The target was a Tat pathway signal sequence domain protein from Alphaproteobacteria, possibly a single domain of it. Its site was a set of β-strands and adjoining loops, addressed here by a 91-residue minibinder. All structures and binding outcomes were predicted by computer, and none was measured.

Target sequence: MPLRPFAATLALLLCSPALAQAPASAPASLVLELNALQPAEAGCRVTFLATNRLGGRLDRAAVELALFDAAGTIDRIVTLDFKDLSVDKTKVLQFELAGLQCDGLGRLLVNDITACEGAISPPTICLDALETSTRLDVDFGV

Starting binder: GFEDFQRRLERFAEEALRRARALGRRYRVSVSPAPAVDLSDPDDDASLALQVVVRAADTGRILSAMVLWYDPDYSEDELRREFARALGLPR

This is the structural model for those sequences.
Amino acid sequence: MPLRPFAATLALLLCSPALAQAPASAPASLVLELNALQPAEAGCRVTFLATNRLGGRLDRAAVELALFDAAGTIDRIVTLDFKDLSVDKTKVLQFELAGLQCDGLGRLLVNDITACEGAISPPTICLDALETSTRLDVDFGV
Amino acid sequence: GFEDFQRRLERFAEEALRRARALGRRYRVSVSPAPAVDLSDPDDDASLALQVVVRAADTGRILSAMVLWYDPDYSEDELRREFARALGLPR
């Protein structure tokens, strides 16, 4: 009986190309800072800094705030229009809120984003990527 | 101009008040020039603003407010939505 030759199969270890790591990047954000509360003749002047880090221009951004007094009781709902926000540009906006005592304010809660329009997607990104901060002794958040 | 824009907001406020009354809700609405400043563009007419204040008719307590920048091209559909929101009305 003739022996069949065993073909030695040389297994080439193919080096798989290294998977490219996804680039580490800062997450997209809409940054709102409560910067100042200043007593004014007819109420309280509120200063916000707004910075669009969403990677696309906002043609309109508007925020609904729930205001709470120092005792934690709801004071009012206020809608503020931050207008257009260019990419990475900080806008400084001041609003005098009628009949509000600055020292009676305990908390500002972002209750909703009422406009999130522009070269951004999805339409919920303003709320989903919202970052709030304050340097004041008042609570500002979601 | 700005006075025409204020009168336009007052018409939308009146429409929203009629809708609120039909739902059994009694409010007062005022529309007045508001100190608001966009410090990034302080010289533009777009820096002019109006505050809409919604009060309970019986107590005068402020329930809601909104600040609207002067915009002569502000769409009617958007204004109706803003006033409906301010008075807690269905769309």
């Amino acid at each position: 009986m003739p022996l069949r030759p065993f073909a030695a199969t040389l297994a080439l270890l193919l080096c798989s190309p290294a998977l490219a790591q996804a680039p580490a990047s800062a997450p997209a954000s809409l940054v709102l800072e409560l910067n100042a509360l200043q007593p004014a003749e007819a109420g309280c002047r509120v200063t916000f800094l707004a910075t669009n880090r969403l990677g696309g221009r906002l043609d309109r951004a508007a925020v609904e705030l729930a205001l709470f007094d120092a005792a934690g009781t709801i004071d009012r709902i206020v809608t503020l229009d931050f207008k257009d926000l260019s990419v990475d540009k900080t806008k400084v906006l001041q609003f005098e809120l009628a009949g509000l005592q600055c020292d009676g304010l305990g908390r500002l809660l972002v209750n909703d984003i009422t406009a999130c329009e522009g070269a951004i997607s999805p339409p919920t990104i303003c709320l989903d990527a919202l970052e709030t901060s304050t340097r004041l002794d008042v609570d500002f958040g979601v | 101009g700005f006075e025409d824009f204020q009168r336009r907001l007052e018409r939308f406020a009146e429409e929203a008040l009629r809708r609120a009354r039909a739902l059994g809700r009694r409010y007062r609405v005022s529309v007045s020039p508001a100190p608001a400043v966009d410090l990034s563009d302080p010289d533009d007419d777009a820096s002019l603003a109006l505050q809409v204040v919604v009060r309970a008719a019986d107590t005068g307590r402020i329930l809601s407010a909104m600040v609207l920048w002067y915009d002569p091209d502000y769409s009617e559909d958007e204004l109706r939505r803003e006033f409906a929101r301010a008075l807690g009305l269905p769309r």

In the starting model, binder residues P35, V37 and L39 made backbone hydrogen bonds with target E96, Q94 and V92, while the binder's fourth strand paired with target I77 and T79. This design was the first baseline. Each variant was built on the current baseline and replaced it only if predicted to be better.

L39Y, Q51V and V53A: a far worse predicted binder, in a different pose. Loop residue L39 had lain against target V92 and Q94, whereas the tyrosine sat by V78, L80 and L97. In the third strand, Q51 had hydrogen-bonded to the target backbone at E96 and A98, which a valine side chain cannot do. Binder V51 and A53 instead met target F68. No single mutation could be blamed for the shift.

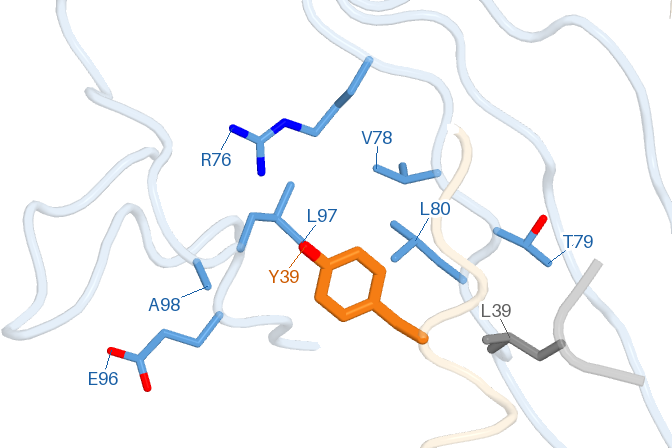
L39Y with the old binder superimposed on the variant's pose, showing the old side chain in gray, the new one in orange and target residues, including V78, T79, L80 and L97, in blue. The close-ups each come from a single predicted structure, whose polar contacts are dashed; the description keeps to bonds found in a majority of the models.

Regarding the target, the L63I variant was predicted to be about as good a binder as the baseline. Both residues, in the fourth strand, made a backbone hydrogen bond with target I77, a contact that needs no particular side chain.

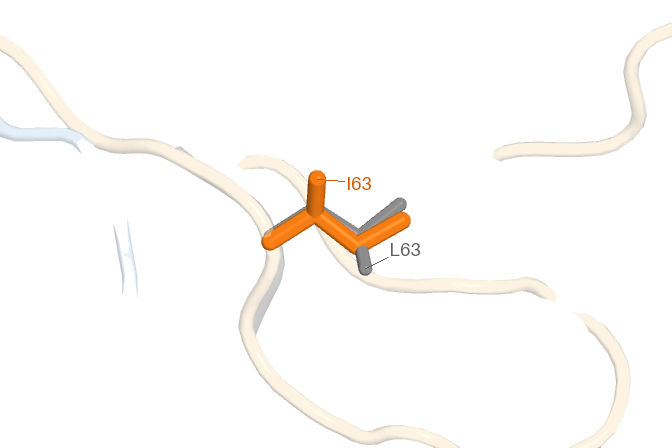
L63I, with no target residue near enough to be drawn.

P35L with L63V and E82D was predicted to be neutral for binding. Binder positions 35 and 63 kept their backbone bonds, and the loop leucine also reached target R45. In the second helix, the shorter D82 gave up the salt bridge to target R60, while binder R85 gained one to target E64. Binder D38 lost its bridge to target K83, so gains and losses may have cancelled.

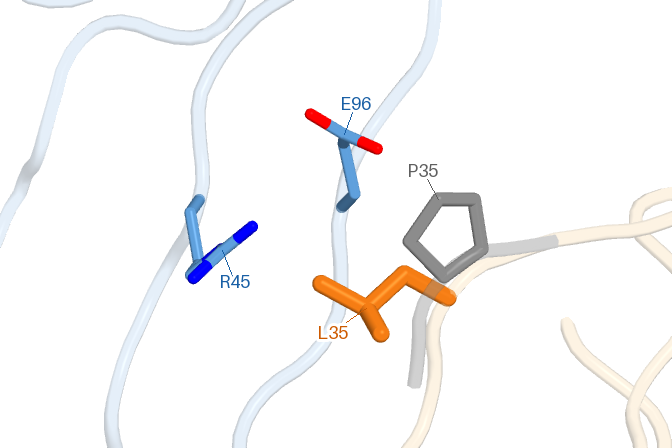
P35L beside target R45 and E96.

Note on V67I: predicted binding went up, and this variant became the baseline. Like valine, the fourth-strand isoleucine bonded to the backbone of target T79 and rested against L80 and F95. With the partners unchanged, its extra carbon probably filled this hydrophobic patch more fully, while keeping the β-branching that suits a strand.

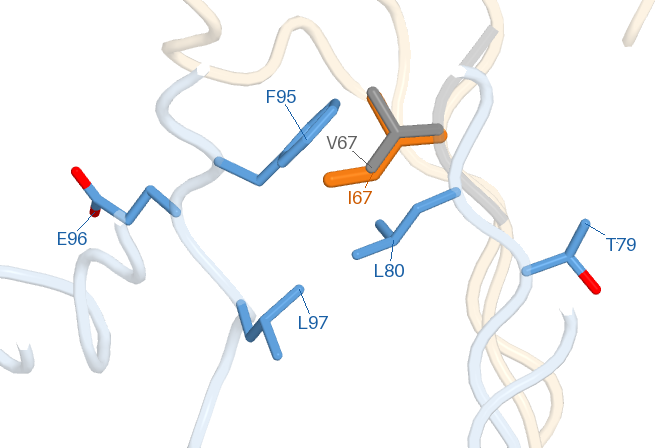
V67I among target T79, L80 and F95.

So, the I62Q variant versus the baseline: the variant was predicted to bind far more weakly. Either residue in this binder loop touched target R76, but with glutamine the neighboring L63 lost its bond to target I77, and binder Q51 lost its bonds to E96 and A98. New contacts at target V92 and V78 did not compensate. The compact, nonpolar isoleucine may have held this end of the interface in place.

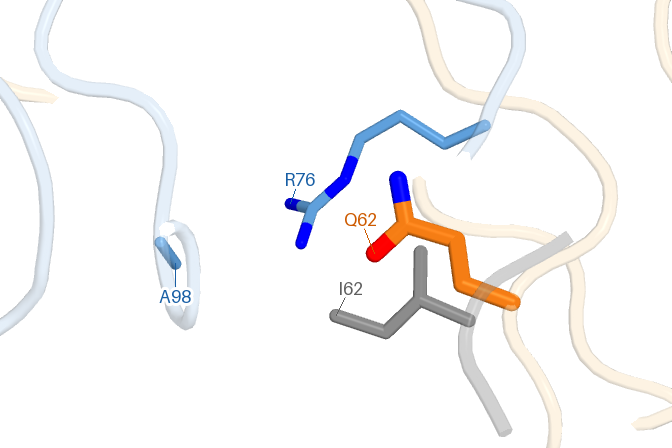
I62Q near target R76 and A98.

A36Q, A65N and M66Y: a much worse binder in the prediction. Q36, in the second strand, reached target F95 and E96. In the fourth strand, N65 added hydrogen bonds to target R76 and A98, and Y66 leaned on T79. However, binder P35 lost its backbone bond to E96, and binder E82 its bridge to R60. The larger side chains may have crowded the paired strands.

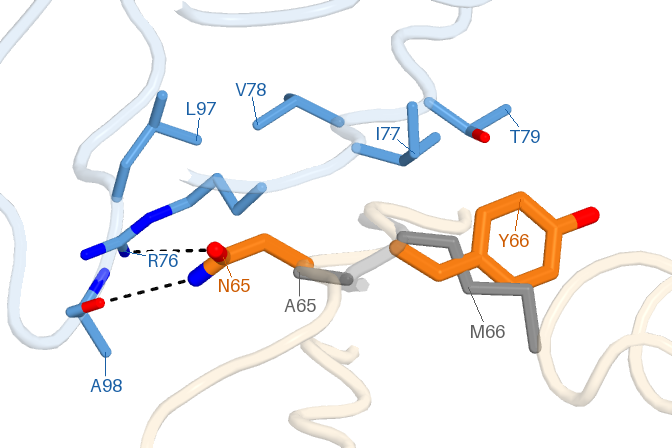
A65N and M66Y alongside target R76, V78, T79 and A98.

The A36I, W69F and E78D variant was predicted to be a far worse binder than the baseline, and could not be placed reliably on the target. Previously, A36 had grazed target Q94 and F95, fourth-strand W69 had lain against D81, K83, L93 and F95, and helix residue E78 had bridged to R60. Without a trustworthy structure, the cause stayed unclear.

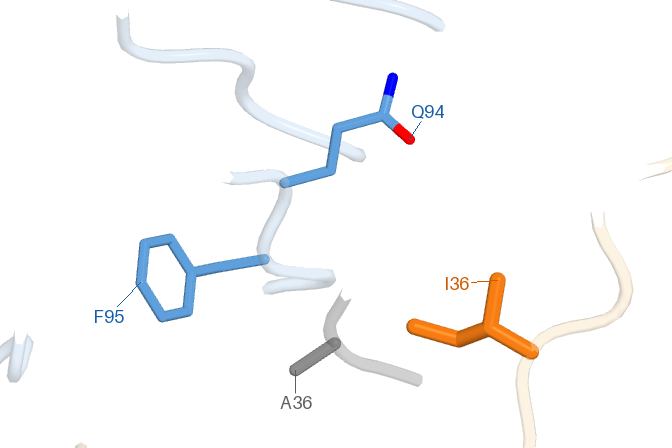
A36I superimposed on the baseline's pose, near target Q94 and F95.

A36K with A65M and Y74V was predicted to be unfavorable for binding. M65 spread over target R76, V78 and L97, but neither K36 nor the loop residue V74 held a steady contact. Binder P35 again lost its bond to target E96, and binder D38 let go of target K91. Enlarging positions 36 and 65 may again have disturbed the strands, and the lysine also brought positive charge toward a lysine-rich region.

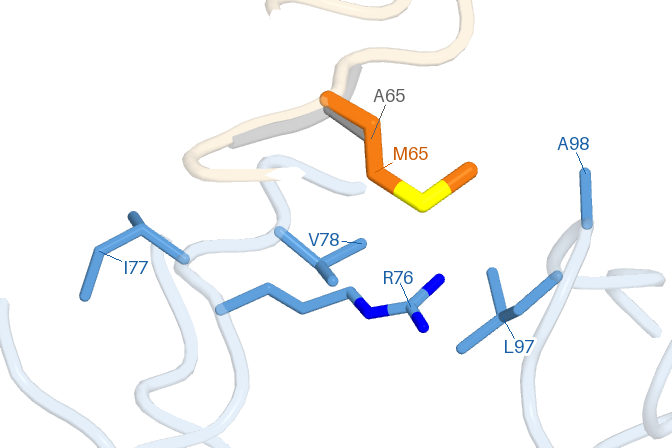
A65M next to target R76, V78 and L97.

Note on Y74R: predicted binding stayed put. In this baseline the loop tyrosine only brushed target R60. Arginine formed a salt bridge with target D81 but sat near the positive R60, so attraction and repulsion plausibly offset each other.

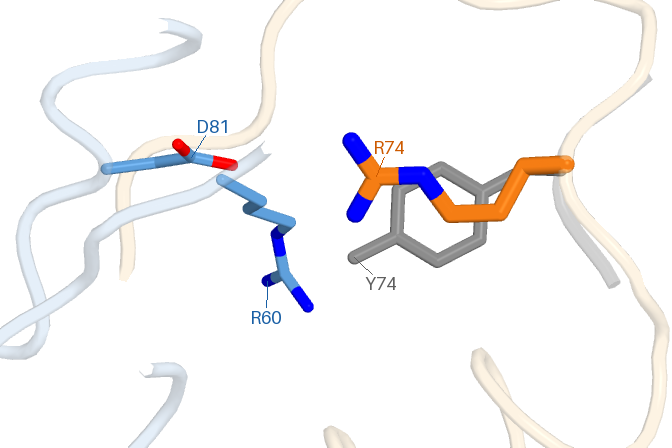
Y74R with target R60 and D81.

So, the E82D variant versus the baseline: they were predicted to bind about the same. One carbon shorter than glutamate, the aspartate no longer reached target R60 from the second helix. That salt bridge appeared dispensable.

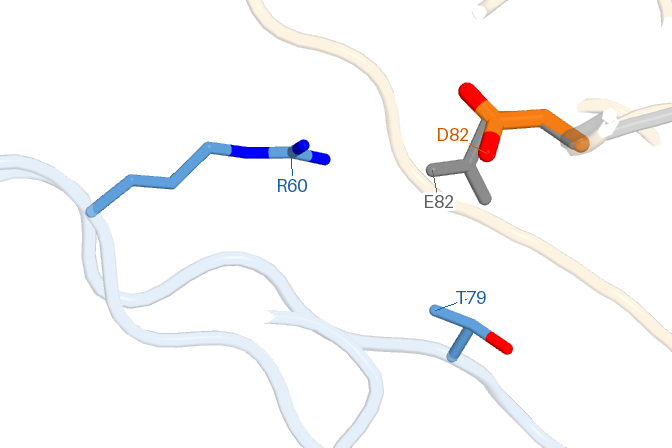
E82D near target R60 and T79.

D38Y, S40G and I67A: a far worse predicted binder, with no dependable placement on the target. Tyrosine removed the second-strand charge that had paired with target K83 and K91. Glycine removed a loop side chain that had touched K91, and alanine cut back the one facing L80 and F95. Any of these losses could have contributed.

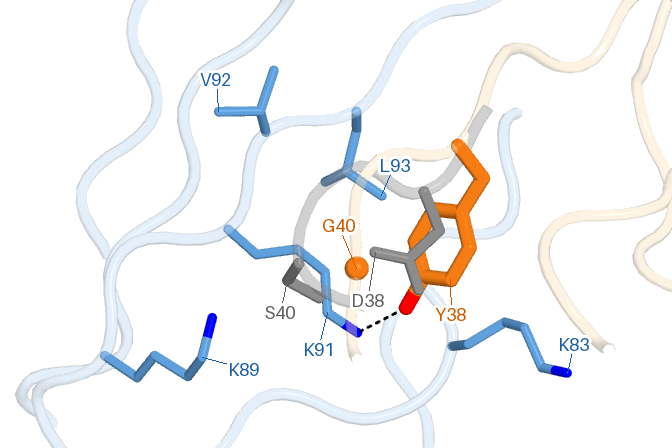
D38Y and S40G near target K83, K89 and K91.

Regarding the target, the L39F, S40D and A86L variant was predicted to be a better binder than the baseline, and took its place. F39 kept the leucine's backbone bond to target V92 and its contacts with V92 and Q94. D40 stayed against target K91 and added a salt bridge to K89, while helix position 86 had no steady target contact before or after. A second acid beside the target's lysines was a plausible reason for the gain, though the mutations were not tested separately.

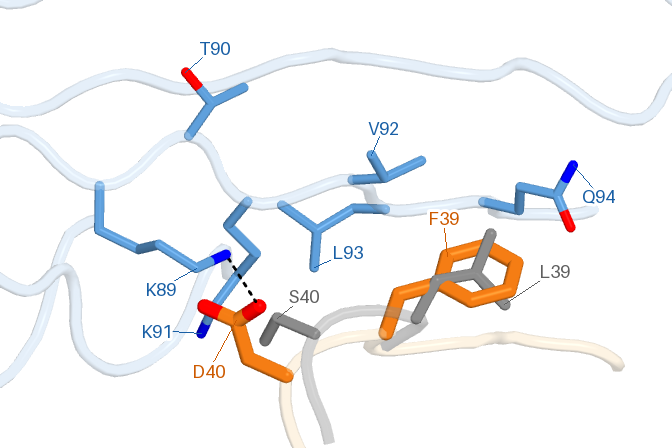
L39F and S40D along target K89, K91, V92 and Q94.

P35L with D41W and L63E was neutral for predicted binding. L35 and E63 preserved the backbone bonds to target E96 and I77, and loop position 41 had no lasting target contact as either residue. Even a charge was tolerated at 63, consistent with a role for its main chain alone.

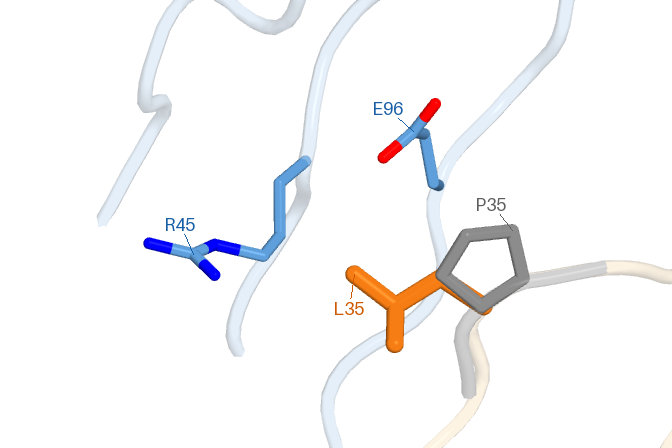
P35L with target R45 and E96.

Note on D38E: predicted binding went down. Glutamate still bridged to target K83 and K91 but lost the contact with L93. Both it and binder D40 now lay near the negative target D84. The shorter aspartate apparently served the lysines without incurring that repulsion.

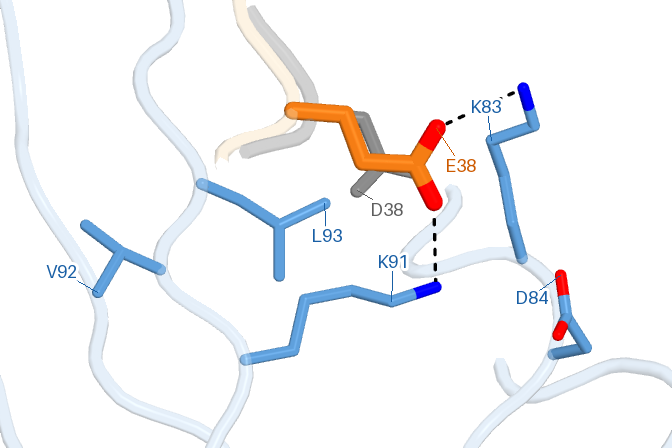
D38E among target K83, D84, K91 and L93.

So, the I67A variant versus the baseline: the variant was predicted to bind more weakly. Alanine kept the backbone bond to target T79 and still touched F95, but fell short of L80. Together with V67I, this suggested that the patch rewarded hydrophobic bulk, at least up to isoleucine.

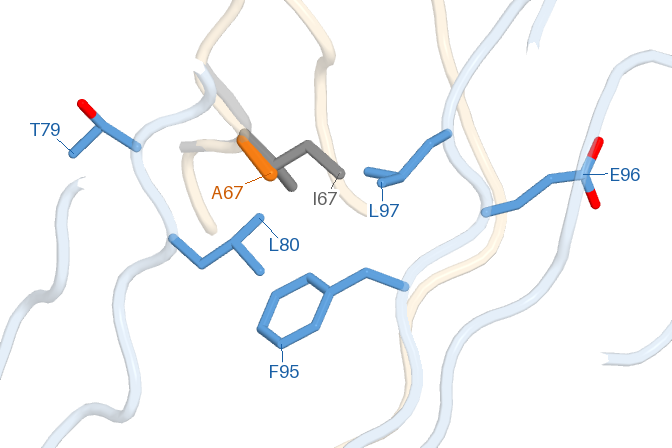
I67A facing target T79, L80 and F95.

S32A, Q51E and W69F: no appreciable change in predicted binding. Position 32, in the first strand, made no steady contact either way. E51 kept a hydrogen bond to target A98 but not E96. F69 covered target D81, K83 and F95 as tryptophan had, and also met L93, while binder I67 gained a backbone bond to D81. Phenylalanine was therefore unlikely to explain by itself the earlier drop with A36I and E78D.

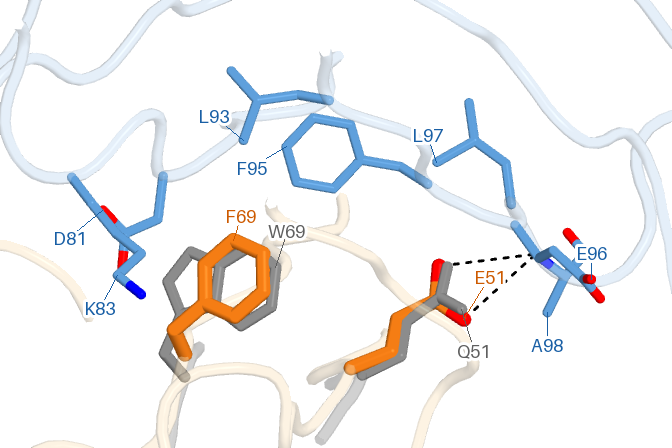
W69F and Q51E with target D81, K83, L93, F95, E96 and A98.

The P35S, F39A and W69F variant was predicted to bind the target about as well as the baseline. S35 and A39 retained their backbone bonds to target E96 and V92. Alanine lost the contact with target Q94, which binder V37 picked up, and F69 again reached L93. A ring at 39 seemed inessential, at least alongside these other mutations.

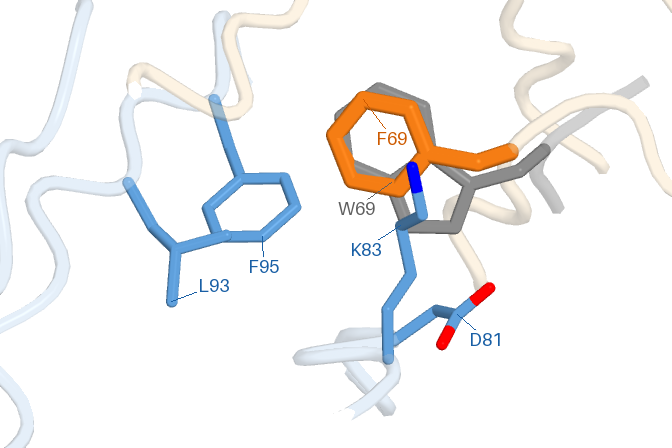
W69F against target D81, K83, L93 and F95.

D38H with A65K and E82Q was predicted to be strongly unfavorable for binding, and the model found no convincing arrangement of the complex. Histidine removed the negative partner of target K83 and K91, and lysine put a long positive side chain into the strand near target R76. Glutamine could not form the salt bridge to R60, but E82D had lost that harmlessly, making the other two mutations the likelier causes.

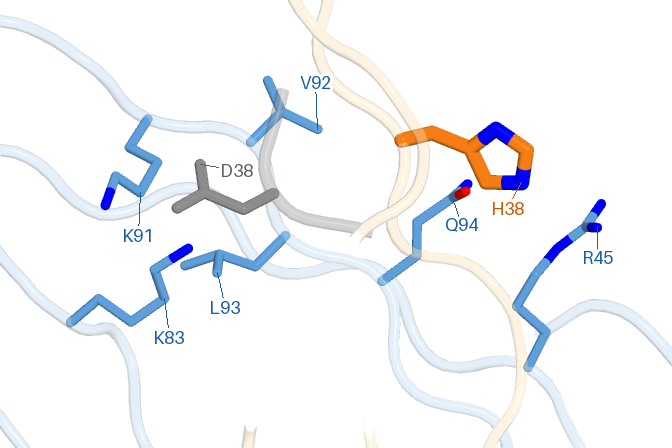
D38H superimposed on the baseline's pose, near target K83, K91 and L93.

Note on D40M, Q51E and I62F: predicted binding went down sharply. M40 touched target K89 and K91 but could not form a salt bridge, and E51 only skimmed A98. F62 still met target R76, while binder S64 lost contact with I77. Q51E had been tolerated in another combination, so suspicion fell on the lost acid and the replacement of I62.

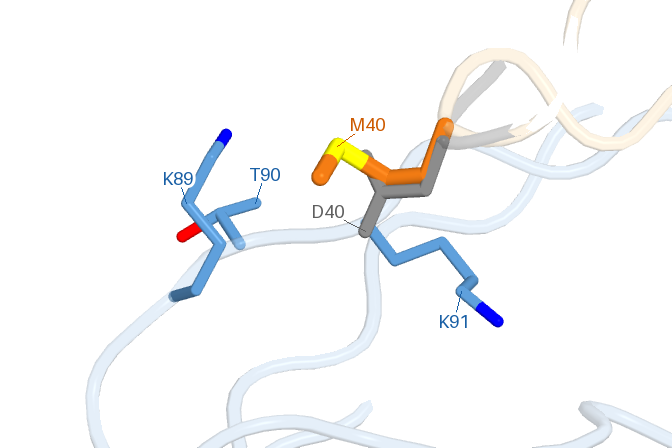
D40M beside target K89, T90 and K91.

The best design overall carried L39F, S40D, V67I and A86L. It was predicted to bind better than the start, with a confidently modelled interface.

Final binder: GFEDFQRRLERFAEEALRRARALGRRYRVSVSPAPAVDFDDPDDDASLALQVVVRAADTGRILSAMILWYDPDYSEDELRREFARLLGLPR

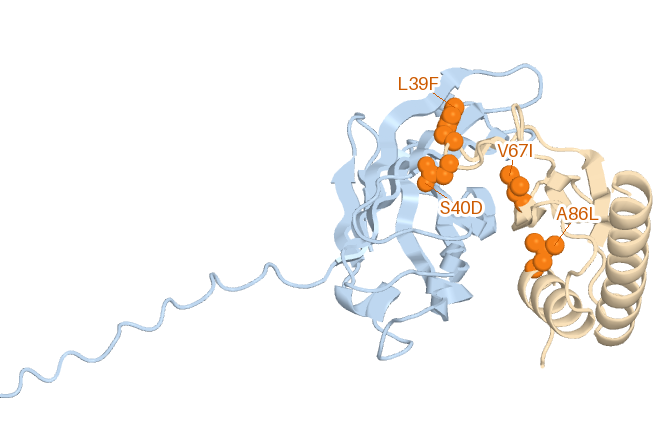
The whole final complex, with the target in pale blue, the binder in pale orange and the side chains that differ from the start as orange spheres.

For this target, the predictions favored backbone pairing along two stretches, with binder positions 35, 37 and 39 against target E96, Q94 and V92, and positions 63, 65 and 67 against I77 and T79. Among side chains, they favored isoleucine at 67 for target L80 and F95, isoleucine at 62 beside R76, and aspartate at 38 for K83 and K91. Aspartate at 40, facing K89, probably helped. Position 69 accepted tryptophan or phenylalanine, and a polar residue at 51 could bond to the target backbone at A98. Positions 35, 63, 74 and 82 tolerated substitution.

The predictions argued against shrinking 67, lengthening the acid at 38 and putting glutamine at 62. Less certainly, because these changes came only in combinations, they also disfavored removing the charge at 38 and enlarging the alanines at 36 and 65.